# Shaping a nanobody against RsfS

A phenylalanine on a helix of RsfS, the bacterial ribosomal silencing factor, sits among the framework and loops of the starting nanobody. Nearby lie other aromatic side chains, a largely hydrophobic loop and strands bearing charged residues.

Target sequence: MDSRQATFAAANAAEAKKSLSTVVLDVRQVTLIADYFVIAGGDSTNQVRAIVDSVDEALSKLGYRQRSIEGKADGRWVLLDYGDIIVHVLHEKERNFYKLEQFWNNGLIVPKVEWERSE

Starting nanobody: EVQLVESGGGLVQPGRSLTLSCAASGFTISNNAMGWYRQAPGKQRELVAAIGGNSTNYADSVKGRFTISRDNAKNSIYLQMNSLRPEDTALYYCAALNMSSPTVYWGQGTQVTVSS

The two are predicted to dock like this:
Amino acid sequence: MDSRQATFAAANAAEAKKSLSTVVLDVRQVTLIADYFVIAGGDSTNQVRAIVDSVDEALSKLGYRQRSIEGKADGRWVLLDYGDIIVHVLHEKERNFYKLEQFWNNGLIVPKVEWERSE
Amino acid sequence: EVQLVESGGGLVQPGRSLTLSCAASGFTISNNAMGWYRQAPGKQRELVAAIGGNSTNYADSVKGRFTISRDNAKNSIYLQMNSLRPEDTALYYCAALNMSSPTVYWGQGTQVTVSS
């Protein structure tokens, strides 16, 4: 499973837990940190944690292991690092304040129609 | 330890230009996201301009007037502010995001005041 298809699985896993405004960014041409970023949001810390668990379960089934997970206990900004894929799950308050996806050009956004198909 | 030090703020007349600088230490900016936020009196802090890798983005209110840039050799970012307006008056903060950590590092802010 290449990183693009695994990224799509992560995005769909977030959507399965009713993520607010899931965004996939293809950053292969603009940074060395990762191939893809996924940015998802929840309206409560419990929903954030549920999204995190759903994403991790989906990626684990595809053979991706967490390199690190940070912020899960607080449930306000959780970062899951899988190497080529970095997933950010934020409470809506933090999502609206930081606007992480706006640090990247809109042209890097993978349109939802390309990834929303479930596998 | 990460430190961000802004400079270049001041009092200027409408229509003039100003350049803000942000020098980073303890953090390499070349592979990470950096941005400028501003906070006007009585308002929430808002993102003004951002640079992630070689990608740049701007708030609609400043697009075409402000330019963010990066100098990797000096580990610094800049904000060139042209055609300044009174509504640009704010405390401007440099911010650094390490996309492998769920934290944002902030500078102390530099005041820009645009008035005649």

Every structure and binding verdict here is a prediction, untested by experiment. Numbering runs sequentially along each chain, not by an antibody scheme, and residues belong to the nanobody unless marked as the target's. Each candidate is built from and compared with the working design, the best so far.

## S55→L / P102→L

Problem: How do leucines in CDR2 and CDR3 fare?

Solution: The candidate is a poorer predicted binder. Position 55 loses its hydrogen bond to the backbone of target N105, while L102 leaves target E70 and L79 for a patch around target F37. The pose shifts, and framework Y37 loses its bond to the backbone of target Y98.

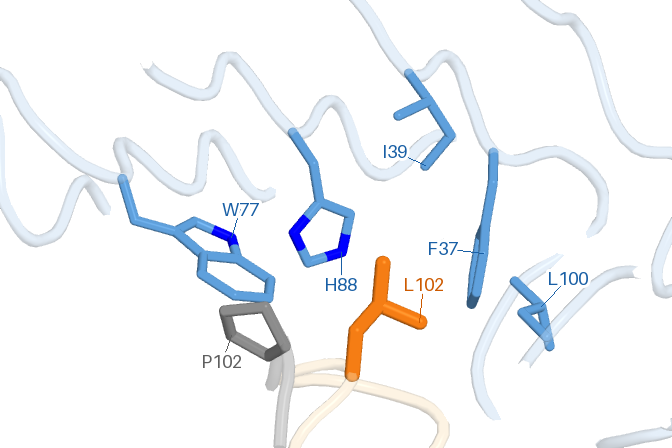
P102→L near target F37, W77 and H88, with the old binder laid onto the new pose (old side chain gray, new orange, target blue). Each close-up shows one of several predicted models, with close polar atoms joined by dashes; some don't hold up in repeat predictions, and the text doesn't count them.

## A33→D / V104→S

Problem: What happens when these CDR1 and CDR3 positions turn polar?

Solution: The pair is predicted to be damaging. D33 puts a charge against target F103 and W104, and serine gives up valine's packing on target W77 and Y98. Both probably suit these aromatic surfaces badly.

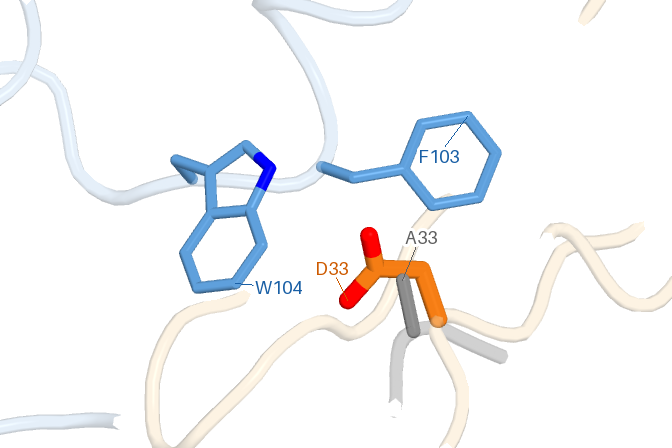
A33→D beside target F103 and W104.

## I51→V / G53→L

Problem: Does redistributing bulk within CDR2 help?

Solution: No, it gives a poorer predicted binder. Position 51 only grazes the target either way. L53 reaches target T31 and W104, but Y37 comes off target F103, suggesting that the added bulk disturbs the fit.

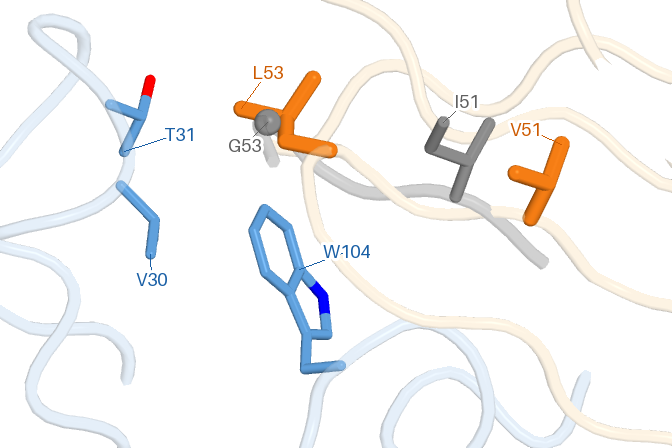
G53→L and I51→V with target V30, T31 and W104.

## S101→R / V104→F

Problem: What do a charge and a ring do in CDR3?

Solution: They are predicted to be tolerated, without clear gain, and are not kept. R101 forms a salt bridge with target E70, and F104 extends valine's contacts to target L100 and F103. Meanwhile L97 trades target F103 for target W77, which may offset the gains.

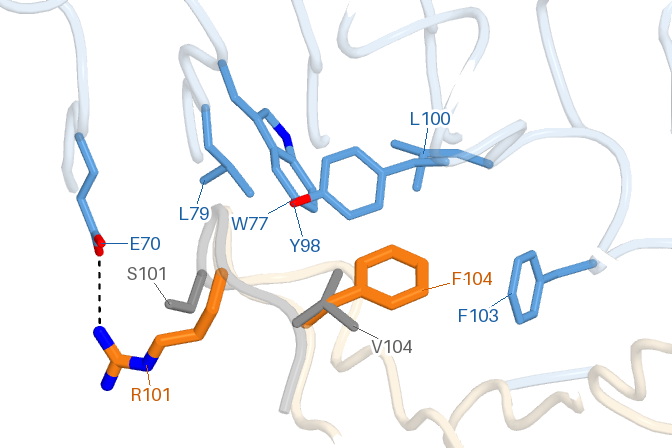
V104→F and S101→R with target E70, W77, Y98 and F103.

## G52→R / N57→H

Problem: How does CDR2 take arginine and histidine?

Solution: The result is a far poorer predicted binder. G52 and N57 normally hydrogen-bond to the backbone of target F103 and Q102. Arginine may not fit so close an approach, but the candidate cannot be placed reliably, so its contacts offer no explanation.

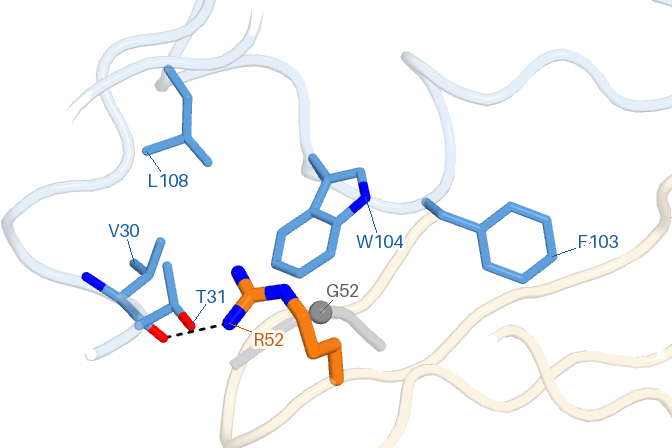
G52→R with target V30, F103 and W104.

## N32→T / A50→L / S100→K

Problem: What comes of one change in each CDR?

Solution: Together they are predicted to be damaging. Unlike serine, K100 bridges to target D81 and packs against target I33 and I86, though near the positive target R67. T32 makes no lasting contact. L50 spreads onto target Q102 while Y37 and L47 lose target F103, so leucine may crowd its neighbors.

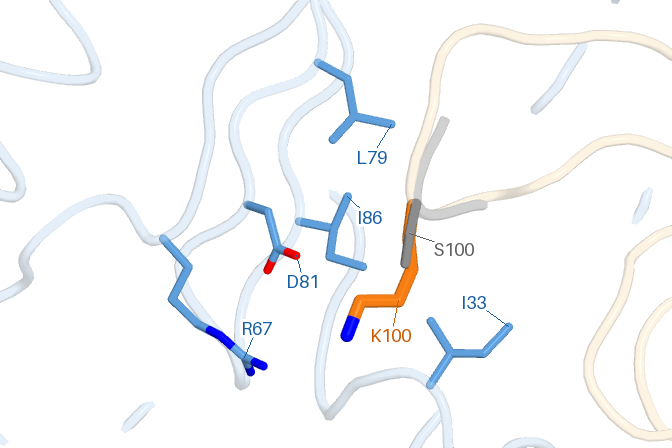
S100→K among target I33, R67, D81 and I86.

## N31→T / A33→G / G52→L

Problem: Is anything gained by trimming CDR1 while enlarging CDR2?

Solution: This candidate is a poorer predicted binder. The backbone hydrogen bonds from N31 to target T31 and from G52 to target F103 disappear, and G33 only brushes that phenylalanine. L52 meets target W104, apparently too little compensation.

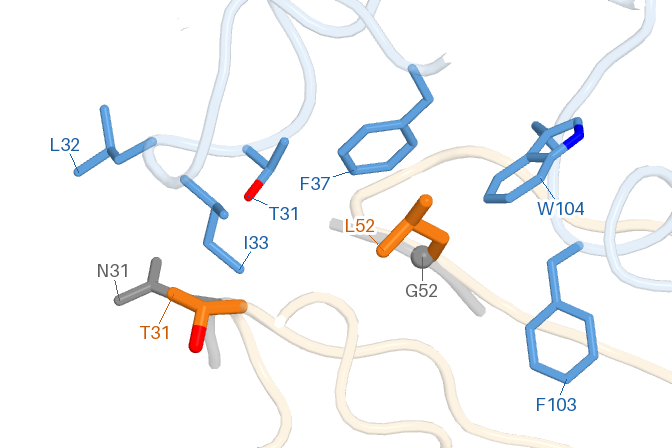
G52→L and N31→T with target T31, F103 and W104.

## L97→Y / S101→Y / P102→W

Problem: How does an aromatic-rich CDR3 perform?

Solution: These changes are predicted to be severely damaging. In the working design, L97 rests on target L100 and F103, and P102 on target E70, W77 and L79. Three large rings may overfill this space, though no dependable pose emerges to show it.

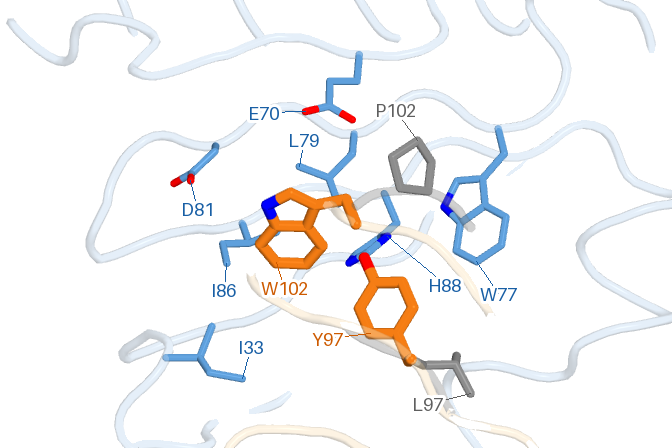
P102→W and L97→Y near target E70, W77 and L79, with the variant laid onto the earlier pose.

## A33→G / S100→R

Problem: What about glycine in CDR1 with arginine in CDR3?

Solution: The candidate is a better predicted binder and becomes the working design. Where serine hardly reached the target, R100 bridges to target D81, packs against target I33 and I86, and hydrogen-bonds to the backbone of target I33 and G83. This plausibly outweighs repulsion from target R67. G33 has less contact with target F103 than alanine did, and its own effect is not isolated.

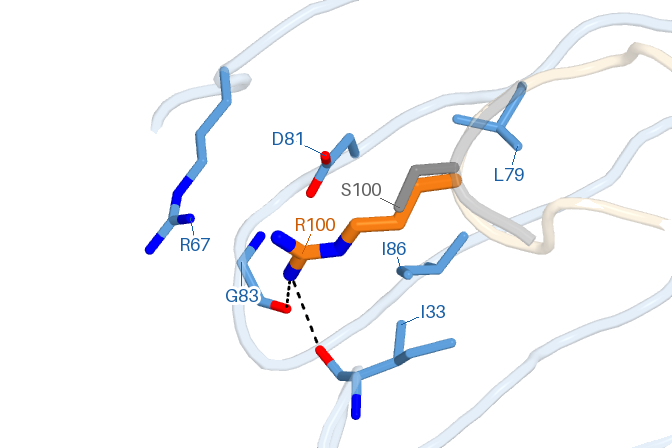
S100→R among target I33, R67, D81, G83 and I86.

## N57→I / V104→F

Problem: Do more hydrophobic side chains suit these CDR2 and CDR3 positions?

Solution: A poorer predicted binder results. I57 still touches target Q102 but cannot make asparagine's hydrogen bonds to the backbone of target Q102 and W104. That loss is the likelier cause, since F104 packs as it did in the earlier tolerated pair.

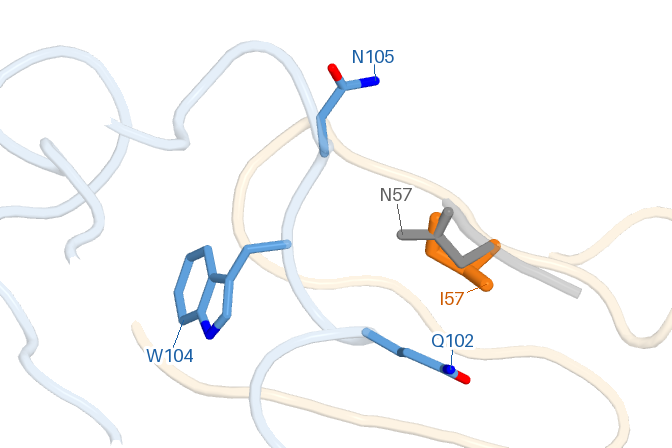
N57→I beside target Q102, W104 and N105.

## A50→L / S55→M

Problem: How do longer nonpolar side chains fare in CDR2?

Solution: They are predicted to be strongly damaging. M55 retains packing but loses serine's bonds to the backbone of target F103 and N105. With L50 present, Y37 and L47 again leave target F103, consistent with crowding, and G52 loses its backbone bond too.

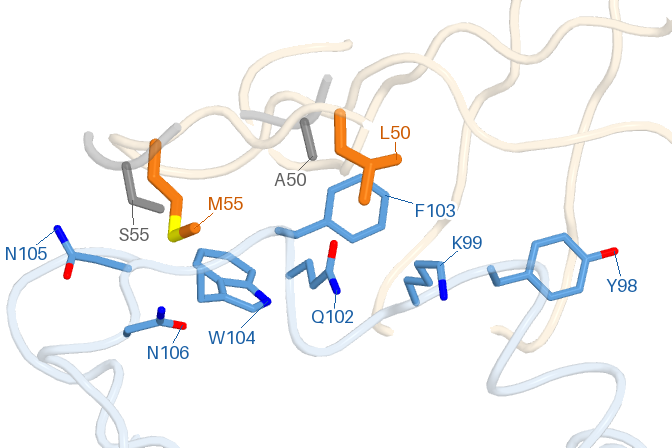
S55→M and A50→L with target Q102, F103, W104 and N105.

## I51→L / S101→F

Problem: What follows from an isomer swap in CDR2 and a ring in CDR3?

Solution: The pair is predicted to be tolerated, and the working design stays as it is. Both positions merely skim the target before and after, which probably explains the similar outcome.

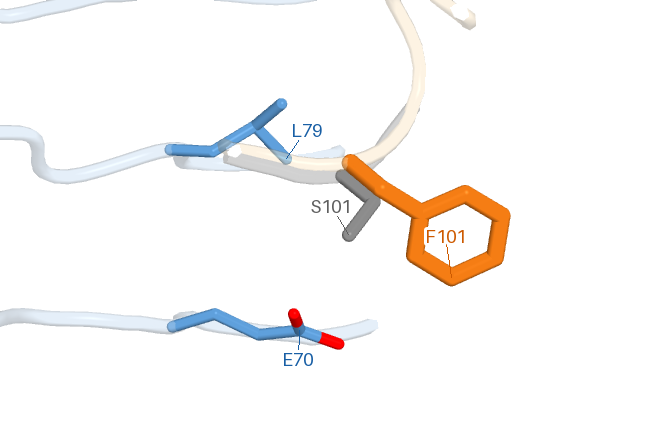
S101→F near target E70 and L79.

## R100→I / S101→F

Problem: What if these CDR3 neighbors both become hydrophobic?

Solution: That makes a poorer predicted binder. F101 leans on target E70, but I100 loses arginine's hydrogen bonds, close packing and salt bridge to target D81. Because F101 was just tolerated, removing arginine is the likely cost.

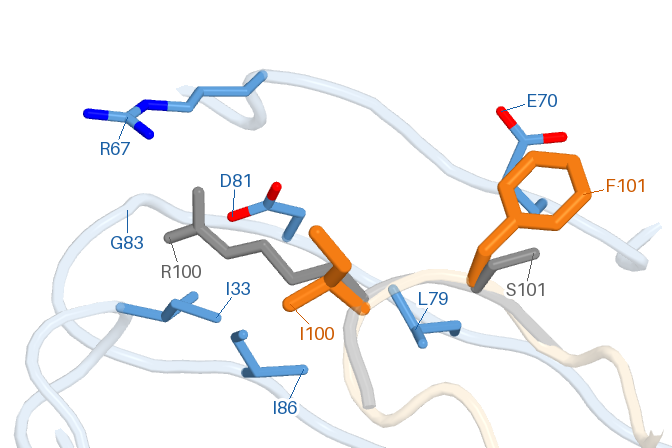
R100→I and S101→F with target I33, E70 and D81.

## M99→I / V104→I

Problem: How does CDR3 respond to two isoleucines?

Solution: The changes are predicted to be advantageous, and both carry forward. I99 keeps target F37 and W104 while exchanging target H88 for target I33. I104 holds valine's partners, and L97 gains target W77. Branched side chains may fit these hydrophobic patches more snugly, but neither change can be credited alone.

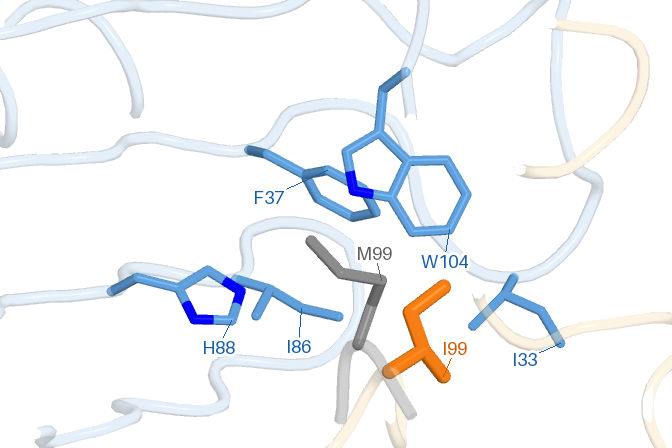
M99→I among target I33, F37, H88 and W104.

## L97→P / S101→R / I104→V

Problem: What do proline, arginine and a return to valine do in CDR3?

Solution: They yield a better predicted binder, the new working design. P97 lets go of target W77 but keeps target L100 and F103, perhaps while stiffening the loop. R101 replaces serine's hydrogen bond to target E70 with a salt bridge, and V104 still lies against target W77 and Y98. Elsewhere, N31 gains hydrogen bonds to target T31 and L32.

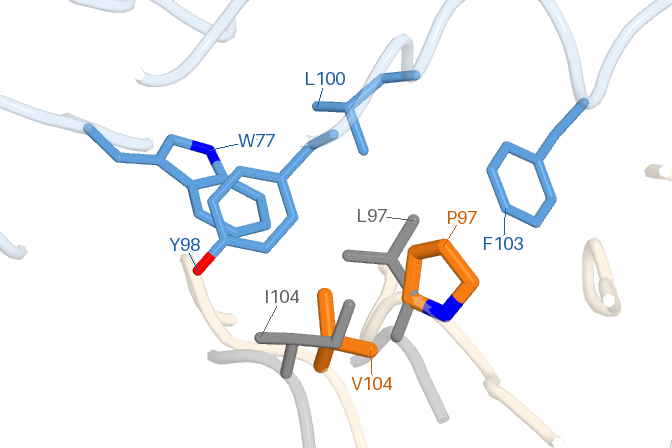
L97→P and I104→V with target W77, Y98, L100 and F103.

## G33→N / G53→R

Problem: What happens when glycines in CDR1 and CDR2 acquire polar side chains?

Solution: The candidate is a far poorer predicted binder. N33 presses on target F103 and W104, and R53 engages target V30 and L32. However, G52 loses its bond to target F103 and N31 its bond to target L32, suggesting that the bulk displaces both loops.

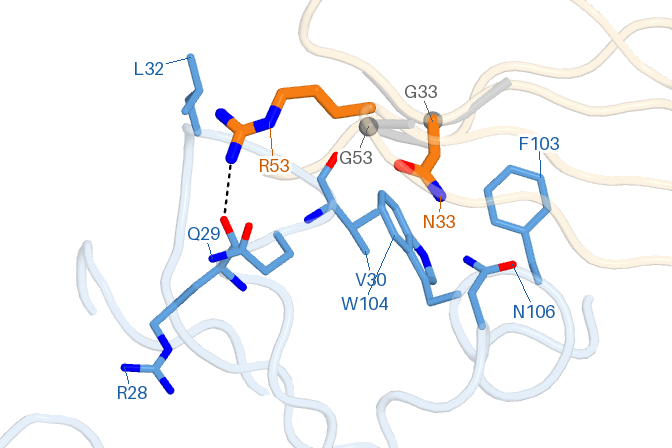
G53→R and G33→N near target V30, L32 and F103, with the old binder laid onto the new pose.

## What this target wants

The best design carries A33→G / L97→P / M99→I / S100→R / S101→R. It is a far better predicted binder than the start, with a confidently modelled interface.

Final nanobody: EVQLVESGGGLVQPGRSLTLSCAASGFTISNNGMGWYRQAPGKQRELVAAIGGNSTNYADSVKGRFTISRDNAKNSIYLQMNSLRPEDTALYYCAAPNIRRPTVYWGQGTQVTVSS

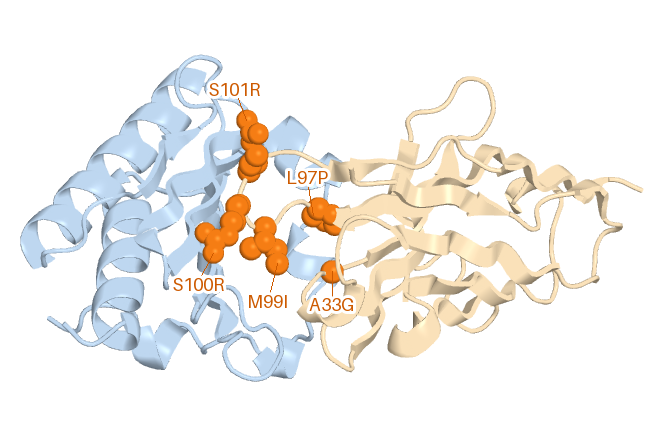
The final complex, with the target pale blue, the binder pale orange and side chains that differ from the start as orange spheres.

The predictions favor enclosing target F103 with Y37, L47, a small A50 and a compact P97, while R45 and W106 cover target F97. They favor glycine at 33, 52 and 53, and short polar residues at 31, 55 and 57 that hydrogen-bond to the target's backbone.

In CDR3, they favor modest hydrophobic side chains at 99, 102 and 104, with arginines at 100 and 101 facing target D81 and E70.

They disfavor bulk at 33, 50, 52 and 53, hydrophobic replacements at 55, 57 and 100, and several large rings in CDR3 at once. Since every candidate combines changes, these position-by-position preferences remain inferences.